# Side-chain swaps in a nanobody against an Erysipelothrix biotin-requiring enzyme

The target is a biotin-requiring enzyme from Erysipelothrix.

Target sequence: MEKYKVSVDGKVYEVEIEKVGDFEPTVSTPVSSSGSGSALKAPIQGSVLSVLVKPGQSVSKGQAVMVIEAMKLENEIVADQDGVIDQVLVSEKQVVDNGQDLLTYRG

Starting nanobody, numbered sequentially along the chain: QLQLVESGGGLVQAGGSMRLSCAASGTISTYSAGWHRQAPGKQRELVAKIRRDRTDYDDSVKGRFTISRDNTKNTVYLQMNSLKVEDTAVYYCAAVAAGYDAGIYWGQGTQVTVSS

Structure prediction before any mutation:
Amino acid sequence: MEKYKVSVDGKVYEVEIEKVGDFEPTVSTPVSSSGSGSALKAPIQGSVLSVLVKPGQSVSKGQAVMVIEAMKLENEIVADQDGVIDQVLVSEKQVVDNGQDLLTYRG
Amino acid sequence: QLQLVESGGGLVQAGGSMRLSCAASGTISTYSAGWHRQAPGKQRELVAKIRRDRTDYDDSVKGRFTISRDNTKNTVYLQMNSLKVEDTAVYYCAAVAAGYDAGIYWGQGTQVTVSS
Repeated sequence: MEKYKVSVDGKVYEVEIEKVGDFEPTVSTPVSSSGSGSALKAPIQGSVLSVLVKPGQSVSKGQAVMVIEAMKLENEIVADQDGVIDQVLVSEKQVVDNGQDLLTYRG
Repeated sequence: QLQLVESGGGLVQAGGSMRLSCAASGTISTYSAGWHRQAPGKQRELVAKIRRDRTDYDDSVKGRFTISRDNTKNTVYLQMNSLKVEDTAVYYCAAVAAGYDAGIYWGQGTQVTVSS
């Protein structure tokens, strides 16, 4: 028996739900690491032309980690901290938005 | 925020030469920079680009145009030789940075008119 709090019209109610986890509609696999580890975010919108680093690789702040293209002009995205790469979240040929997570660092 | 200001455009006879300048308000040594042009009734197209020591050109201008950069003056140049009437367009300076001062920047453009 699971109890949850639900906000309705600014009021919080306590409800009991027998099964909440029959399915995982929020499936936190895509976003499970959003709170504790740091992520390098895309500083501009563009297409990823190259990924220059791999999971497990050590990088220094300012080291090139990816090449991005905007307006047919390529530039390097650099690491914003010293660290070890945990995951690379994007692929070559992928279009990314400003602020999109590109990779994560190990904590 | 980086500002780009083009200069050097104007009227020139076919076969002539002209140099465009793009002055940046800040350091551009790590930027990828280029020149685009837009002819009347056409889409804006990349003409030349420079990043570090690499340059690249549209096929229609190879051998006639040269892009260069003076990092001490934060200026990108486009030397245009053997100009043709079809080179008539508004020429725009562009820069892209993905590190510090990240952004996508355009100048306001400078008109180049090549008369026969």

All structures and binding outcomes here are computed predictions, and none has been checked by experiment.

## Round 1: Thr30 to Pro

Is predicted binding enhanced by swapping the binder's Thr30 to Pro?

Result: No, it is greatly diminished.

In the starting design, this CDR1 residue hydrogen-bonds through its backbone to target Asn75. With proline, the binder cannot be placed reliably on the target. Proline restricts the backbone and may disturb the loop in this particular sequence. The starting design remains the reference, the best so far.

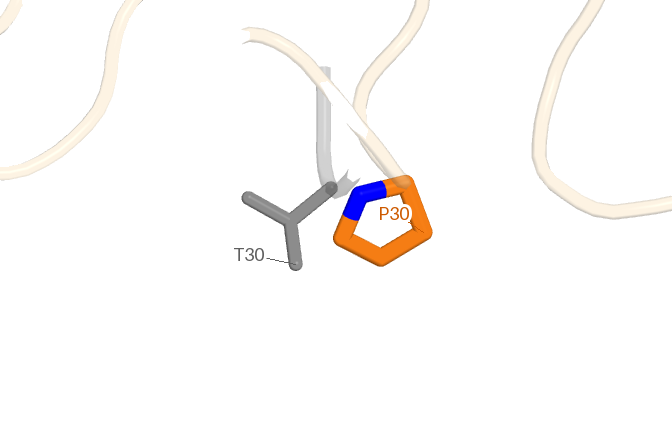
Thr30 to Pro, overlaid on the earlier pose, with the old side chain gray and the new one orange; target residues, blue in close-ups, are too distant to appear here. Only one of the repeated predictions is pictured each time, with dashes for its possible hydrogen bonds; the discussion ignores those that don't recur across predictions.

## Round 2: Arg54 to Ser

Is the Arg54 to Ser variant a stronger or weaker binder than the reference?

Result: Stronger, according to the prediction.

Neither residue keeps a consistent contact with the target from this CDR2 position, so the contacts do not explain the gain. Ser54 is carried forward in the new reference.

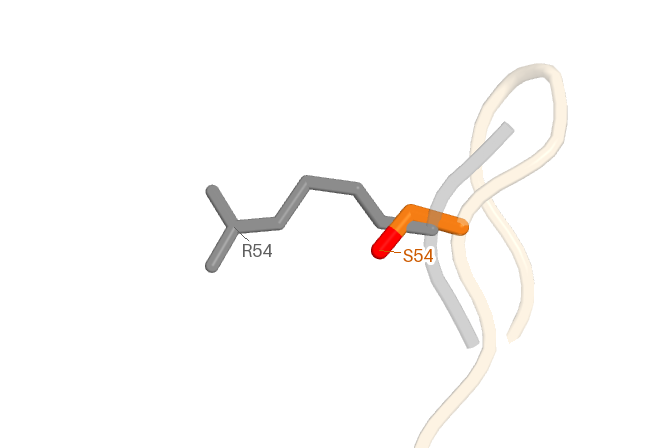
Arg54 to Ser, with no target residue near enough to draw.

## Round 3: Thr30 to Pro and Ala33 to Met

Would I regret ordering Thr30 to Pro together with Ala33 to Met?

Result: No, the pair improves predicted binding.

Both swaps are in CDR1. Pro30 retains the backbone hydrogen bond to target Asn75, and Met33, like the alanine, only grazes target Leu73. Binder Ser32 stops resting against that leucine.

Proline is therefore tolerated here, perhaps because Met33 or the inherited Ser54 changes how the loop settles, but neither new swap can be credited alone. Both join the reference.

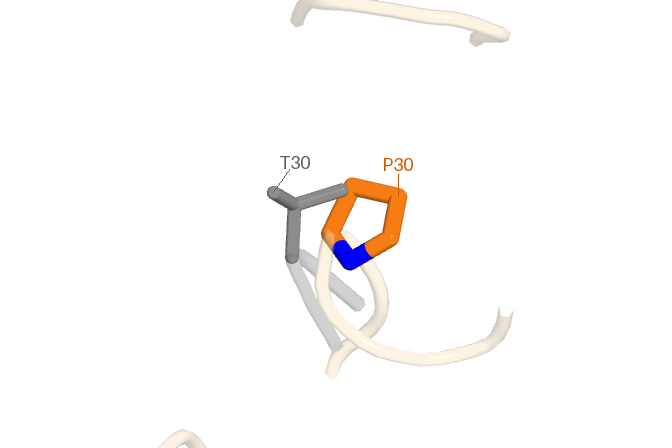
Thr30 to Pro, with no target residue within drawing range.

## Round 4: Gly99 to His

Does Gly99 to His favor or disfavor binding?

Result: It strongly disfavors predicted binding.

Gly99 in CDR3 brushes target Asn75, Glu76 and Val78. Histidine hydrogen-bonds to that asparagine and to the glutamate's backbone, and leans on the valine. These added contacts do not explain the loss. One possibility is that the loop needs a backbone shape that glycine adopts more easily. Gly99 stays.

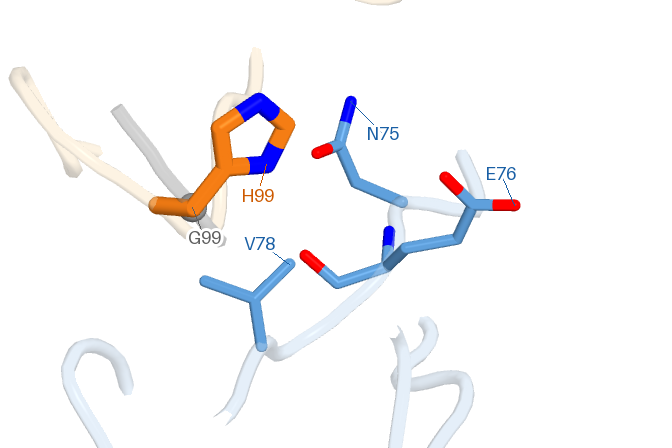
Gly99 to His beside target Asn75, Glu76 and Val78.

## Round 5: Arg51 to Lys

Does Arg51 to Lys enhance binding to the target?

Result: No, modelled binding is sharply diminished.

Arg51 in CDR2 forms a salt bridge with target Glu76. Lysine keeps the positive charge, yet the variant has no dependable bound arrangement. This suggests that arginine's longer reach or its broad, hydrogen-bonding guanidinium group matters too. The reference keeps Arg51.

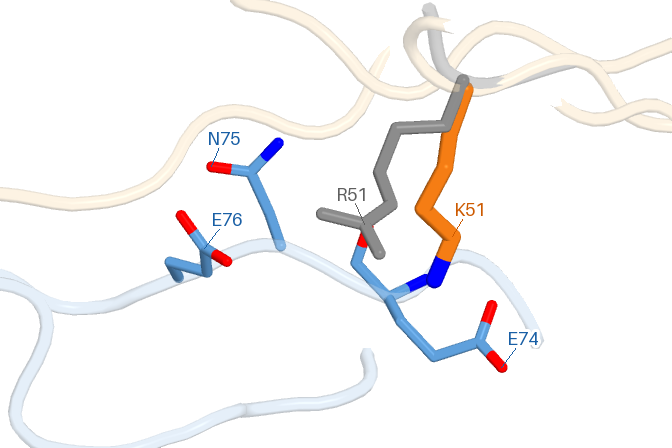
Arg51 to Lys, overlaid on the earlier pose, with target Glu74, Asn75 and Glu76.

## Round 6: Ala98 to Lys

Does Ala98 to Lys make a stronger or weaker binder than the reference?

Result: Much weaker, by prediction.

Ala98 in CDR3 nestles against target Ile44, Asn75 and Ile77, and its backbone hydrogen-bonds to the asparagine. The lysine variant yields no trustworthy complex. A long, charged side chain probably fits poorly where a methyl group sits against isoleucines. The swap is dropped.

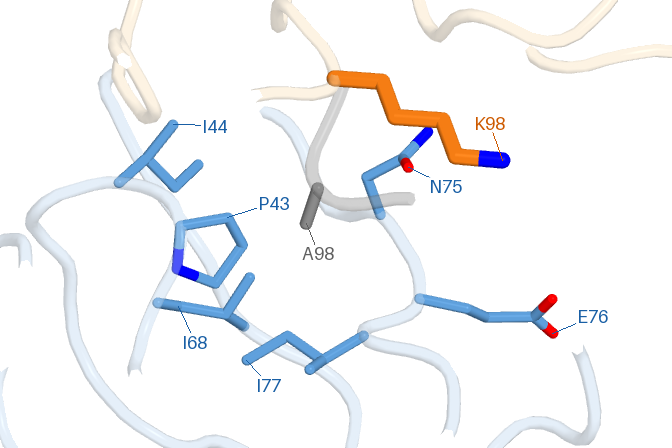
Ala98 to Lys, overlaid on the earlier pose, among target Pro43, Ile44, Ile68, Asn75, Glu76 and Ile77.

## Round 7: Ile104 to Tyr

Is Ile104 to Tyr something I'd regret ordering?

Result: Probably; predicted binding gets far worse.

Ile104 in CDR3 lies on a hydrophobic patch formed by target Ile44, Ala70 and Met71. Tyrosine loses the contact with target Ala70, and binder Ala98 comes away from target Ile44. The large, flat ring may match this surface less well than a branched aliphatic chain. Ile104 is retained.

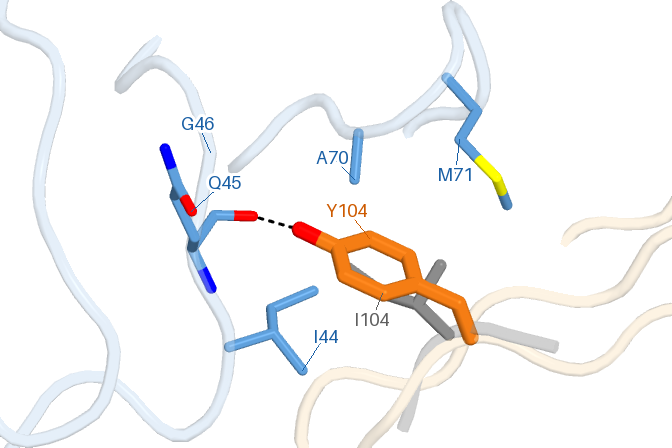
Ile104 to Tyr with target Ile44, Gln45, Gly46, Ala70 and Met71.

## Round 8: Ala97 to Met

Is binding favored or disfavored by Ala97 to Met?

Result: It is disfavored in the prediction.

Either residue at this CDR3 position only skims target Ile44 and Asn75, so the extra length adds no real contact of its own. Binder Ser32 regains its contact with target Leu73, which leaves the decline unexplained. The reference is unchanged.

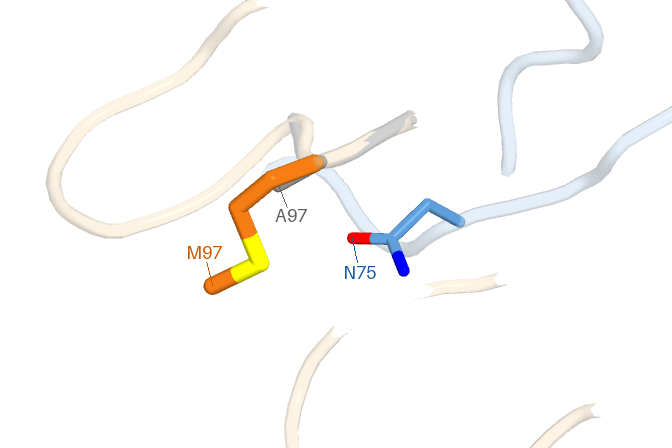
Ala97 to Met near target Asn75.

## Round 9: Arg51 to His

Is binding enhanced in the Arg51 to His variant?

Result: No, it is predicted to be greatly diminished.

The swap removes the arginine that pairs with target Glu76, and the binder's placement becomes uncertain. Histidine is shorter and mostly uncharged at neutral pH. Together with the lysine result, this points to a need for both arginine's charge and its shape. Arg51 stays.

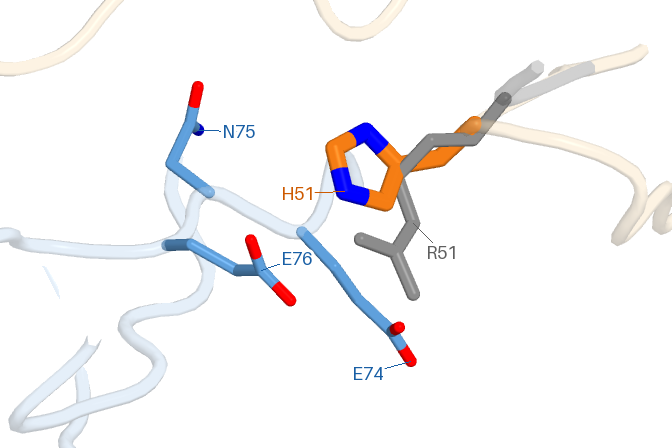
Arg51 to His with target Glu74, Asn75 and Glu76.

## Round 10: Ala94 to Ile

Is the Ala94 to Ile variant stronger or weaker than the reference?

Result: It is a stronger predicted binder.

Ala94 in CDR3 hardly reaches target Met71 and Leu73, whereas isoleucine sits against both. Binder Ser32 also recovers its contact with target Leu73, although binder Val96 loses its own with target Ala70. The larger nonpolar side chain likely fills space that alanine leaves empty. Ile94 enters the reference alongside Pro30, Met33 and Ser54.

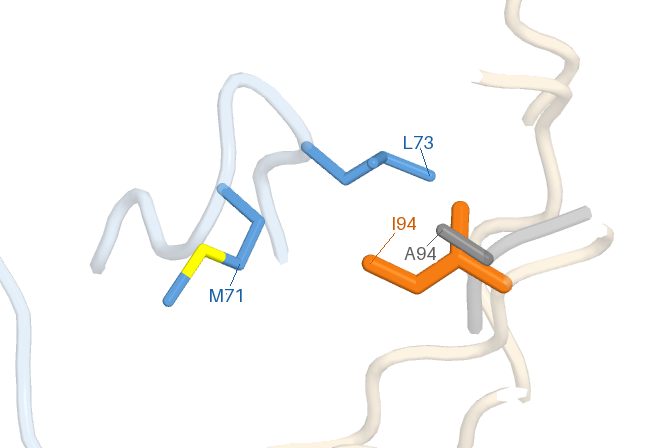
Ala94 to Ile beside target Met71 and Leu73.

## Round 11: Met33 to Lys and Ile104 to Val

Would I regret an order combining Met33 to Lys and Ile104 to Val?

Result: Probably; binding is expected to be much worse.

Lys33 stays at the fringe of target Leu73, like the methionine. The shorter Val104 holds on to target Ile44 but loses target Ala70. Hydrogen bonds also disappear: those from binder Ser32 and the Ala98 backbone to target Asn75, and the one joining the backbones of binder Gly99 and target Glu76. The new charge, the reduced packing or both could be responsible. Neither swap is kept.

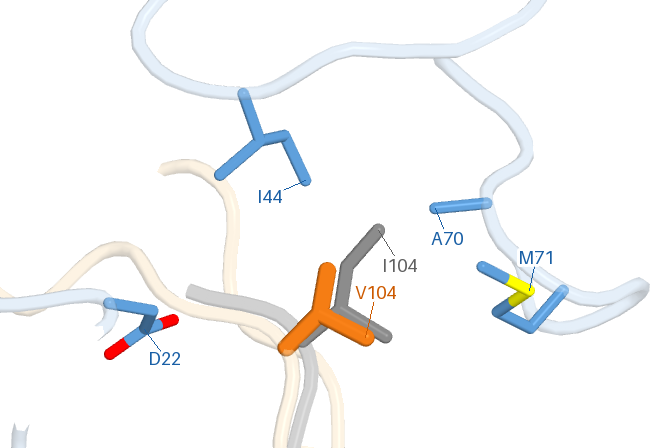
Ile104 to Val, with the old binder overlaid on the new pose, showing target Asp22, Ile44, Ala70 and Met71.

## Round 12: Tyr31 to His and Ala98 to Ile

Do Tyr31 to His and Ala98 to Ile together favor or disfavor binding?

Result: They heavily disfavor modelled binding.

Position 31 in CDR1 makes only glancing contact with target Asn75 either way. Ile98 still rests on that asparagine, but loses alanine's backbone hydrogen bond to it and the contacts with target Ile44 and Ile77. Binder Pro30 and Ser32 lose their hydrogen bonds to target Asn75, as does binder Gly99 to target Glu76, while binder Ile104 gains contact with target Met71.

Crowding at position 98 would fit the earlier lysine result, though His31 may contribute. Both swaps are discarded.

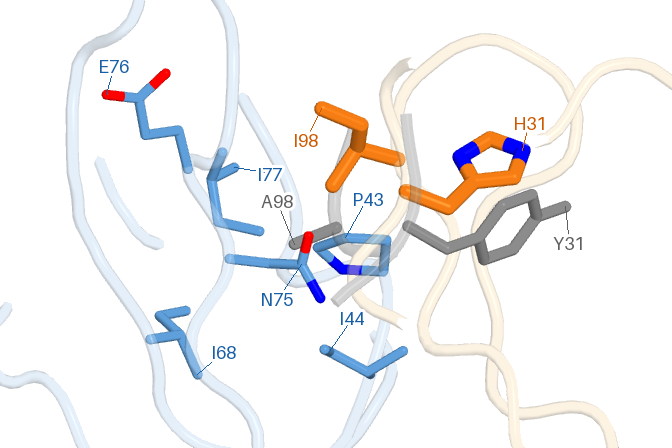
Ala98 to Ile and Tyr31 to His, with target Pro43, Ile44, Ile68, Asn75, Glu76 and Ile77.

## Round 13: Tyr31 to Lys

Does swapping Tyr31 to Lys enhance binding?

Result: No, predicted binding falls steeply.

Tyr31 scarcely meets target Asn75, yet with lysine no convincing complex emerges. So slight a contact cannot account for this. The ring may instead help support the binder's own loops. The reference keeps Tyr31.

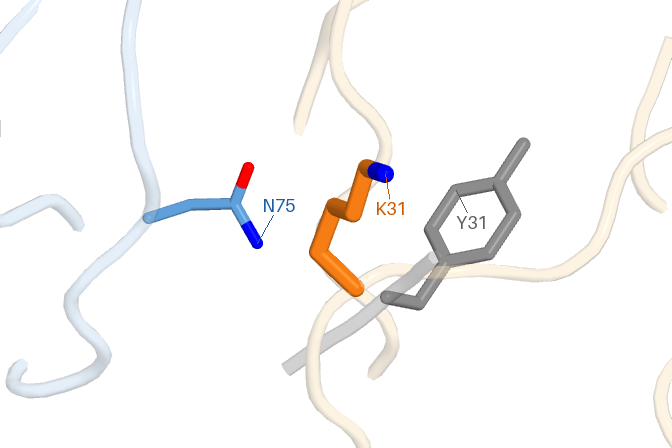
Tyr31 to Lys, overlaid on the earlier pose, near target Asn75.

## Round 14: Ser32 to Asn

Is the binder stronger or weaker with Ser32 to Asn?

Result: Far weaker, as computed.

Asparagine preserves this CDR1 serine's interactions, touching target Leu73 and hydrogen-bonding to target Asn75 and the Glu74 backbone. The losses lie elsewhere: binder Pro30's backbone bond to target Asn75, binder Arg52's salt bridge with target Glu76, and binder Ile94's contact with target Leu73. Binder Val96 and Ile104 gain contact with target Met71. Making room for the larger side chain may shift the surrounding interface. Ser32 stays.

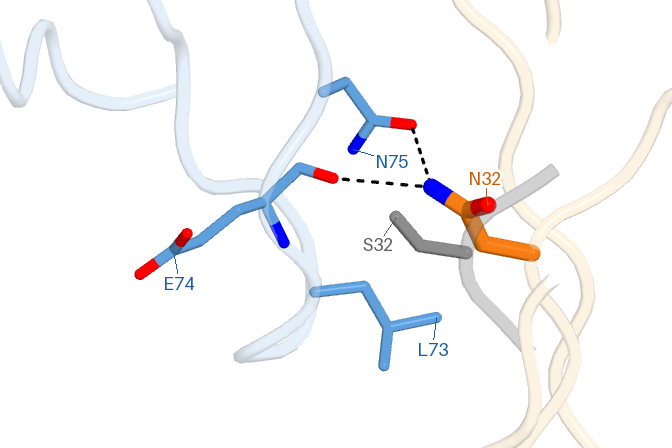
Ser32 to Asn with target Leu73, Glu74 and Asn75.

## Round 15: Tyr31 to Glu and Ile104 to Tyr

Is Tyr31 to Glu plus Ile104 to Tyr an order I'd regret?

Result: Probably; predicted binding worsens greatly.

In the reference, Tyr31 lightly brushes target Asn75, and Ile104 sits against target Ile44 and Ala70. The variant's position is too uncertain to assign contacts. Tyr104 and a different charged residue at 31 each fare badly alone in earlier rounds, so either swap could contribute. Neither goes forward.

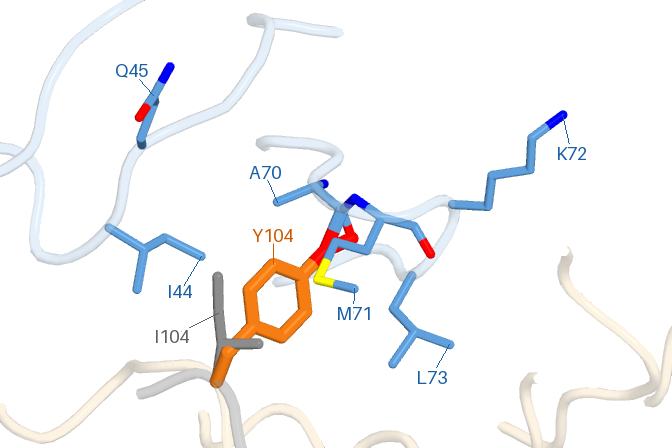
Ile104 to Tyr with target Ile44, Gln45, Ala70, Met71, Lys72 and Leu73.

## Round 16: Val96 to Leu

Does Val96 to Leu work for or against binding?

Result: It works against predicted binding.

Val96 in CDR3 contacts target Leu73 and hydrogen-bonds through its backbone to target Asn75. Leucine keeps both interactions and spreads onto target Ile44, Ala70, Glu74 and Asn75. Binder Ser32 and Arg51 now lean on target Asn75, and binder Ile104 on target Met71.

However, Ser32 loses its hydrogen bond to target Asn75 and its contact with target Leu73, and Arg51 no longer lies against target Glu76. Leucine's wider reach seems to displace well-fitted neighbors. Val96 stays.

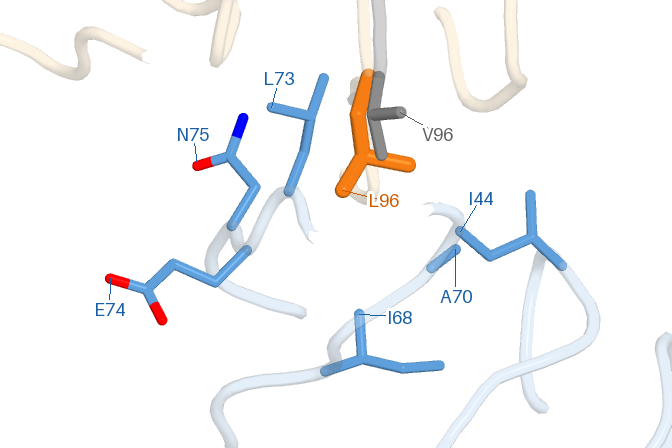
Val96 to Leu among target Ile44, Ile68, Ala70, Leu73, Glu74 and Asn75.

## The best design: Thr30 to Pro, Ala33 to Met, Arg54 to Ser and Ala94 to Ile

The reference set in round 10 is the best overall. Its predicted binding is far better than the starting design's, with moderate confidence in the modelled interface.

Final sequence: QLQLVESGGGLVQAGGSMRLSCAASGTISPYSMGWHRQAPGKQRELVAKIRRDSTDYDDSVKGRFTISRDNTKNTVYLQMNSLKVEDTAVYYCIAVAAGYDAGIYWGQGTQVTVSS

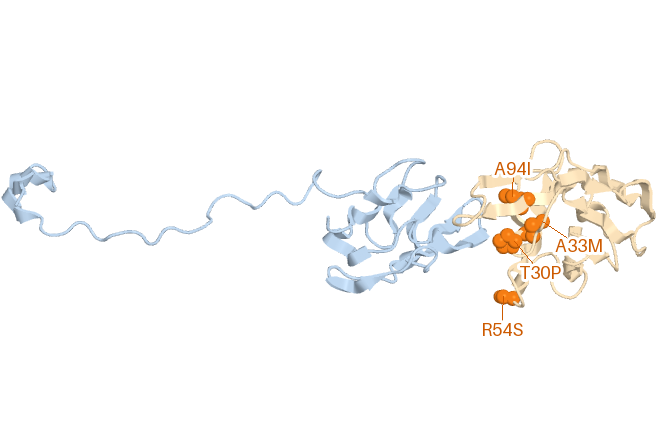
The final complex, with the target pale blue, the binder pale orange and the side chains that differ from the start as orange spheres.

## What this target wants from a binder

The predictions favor hydrogen bonds along the target's Met71 to Glu76 stretch. Binder His36, Lys49, Ser32 and Gly99 engage its backbone, while Ser32 and the backbones of binder Pro30, Val96 and Ala98 hold target Asn75. Binder Arg51 and Arg52 pair with target Glu76, and neither lysine nor histidine substitutes at 51.

They also favor nonpolar side chains of well-matched size. Binder Ile94 covers target Met71 and Leu73, helped by binder Trp106 and Val96, and binder Ile104 meets target Ile44 and Ala70. Binder Leu46 and Ala102, never varied, rest on target Lys72 and Pro43 respectively. Pro30, Met33 and Ser54 are favored in combination, although their contacts do not show why.

The predictions argue against enlarging binder Ser32, Val96, Ala97, Ala98 or Gly99, putting a charge at 31, or placing tyrosine at 104. Extra bulk appears useful where it fills a hydrophobic gap, as at 94, but positions 96 and 99 show that a side chain can touch more of the target and still lower predicted binding.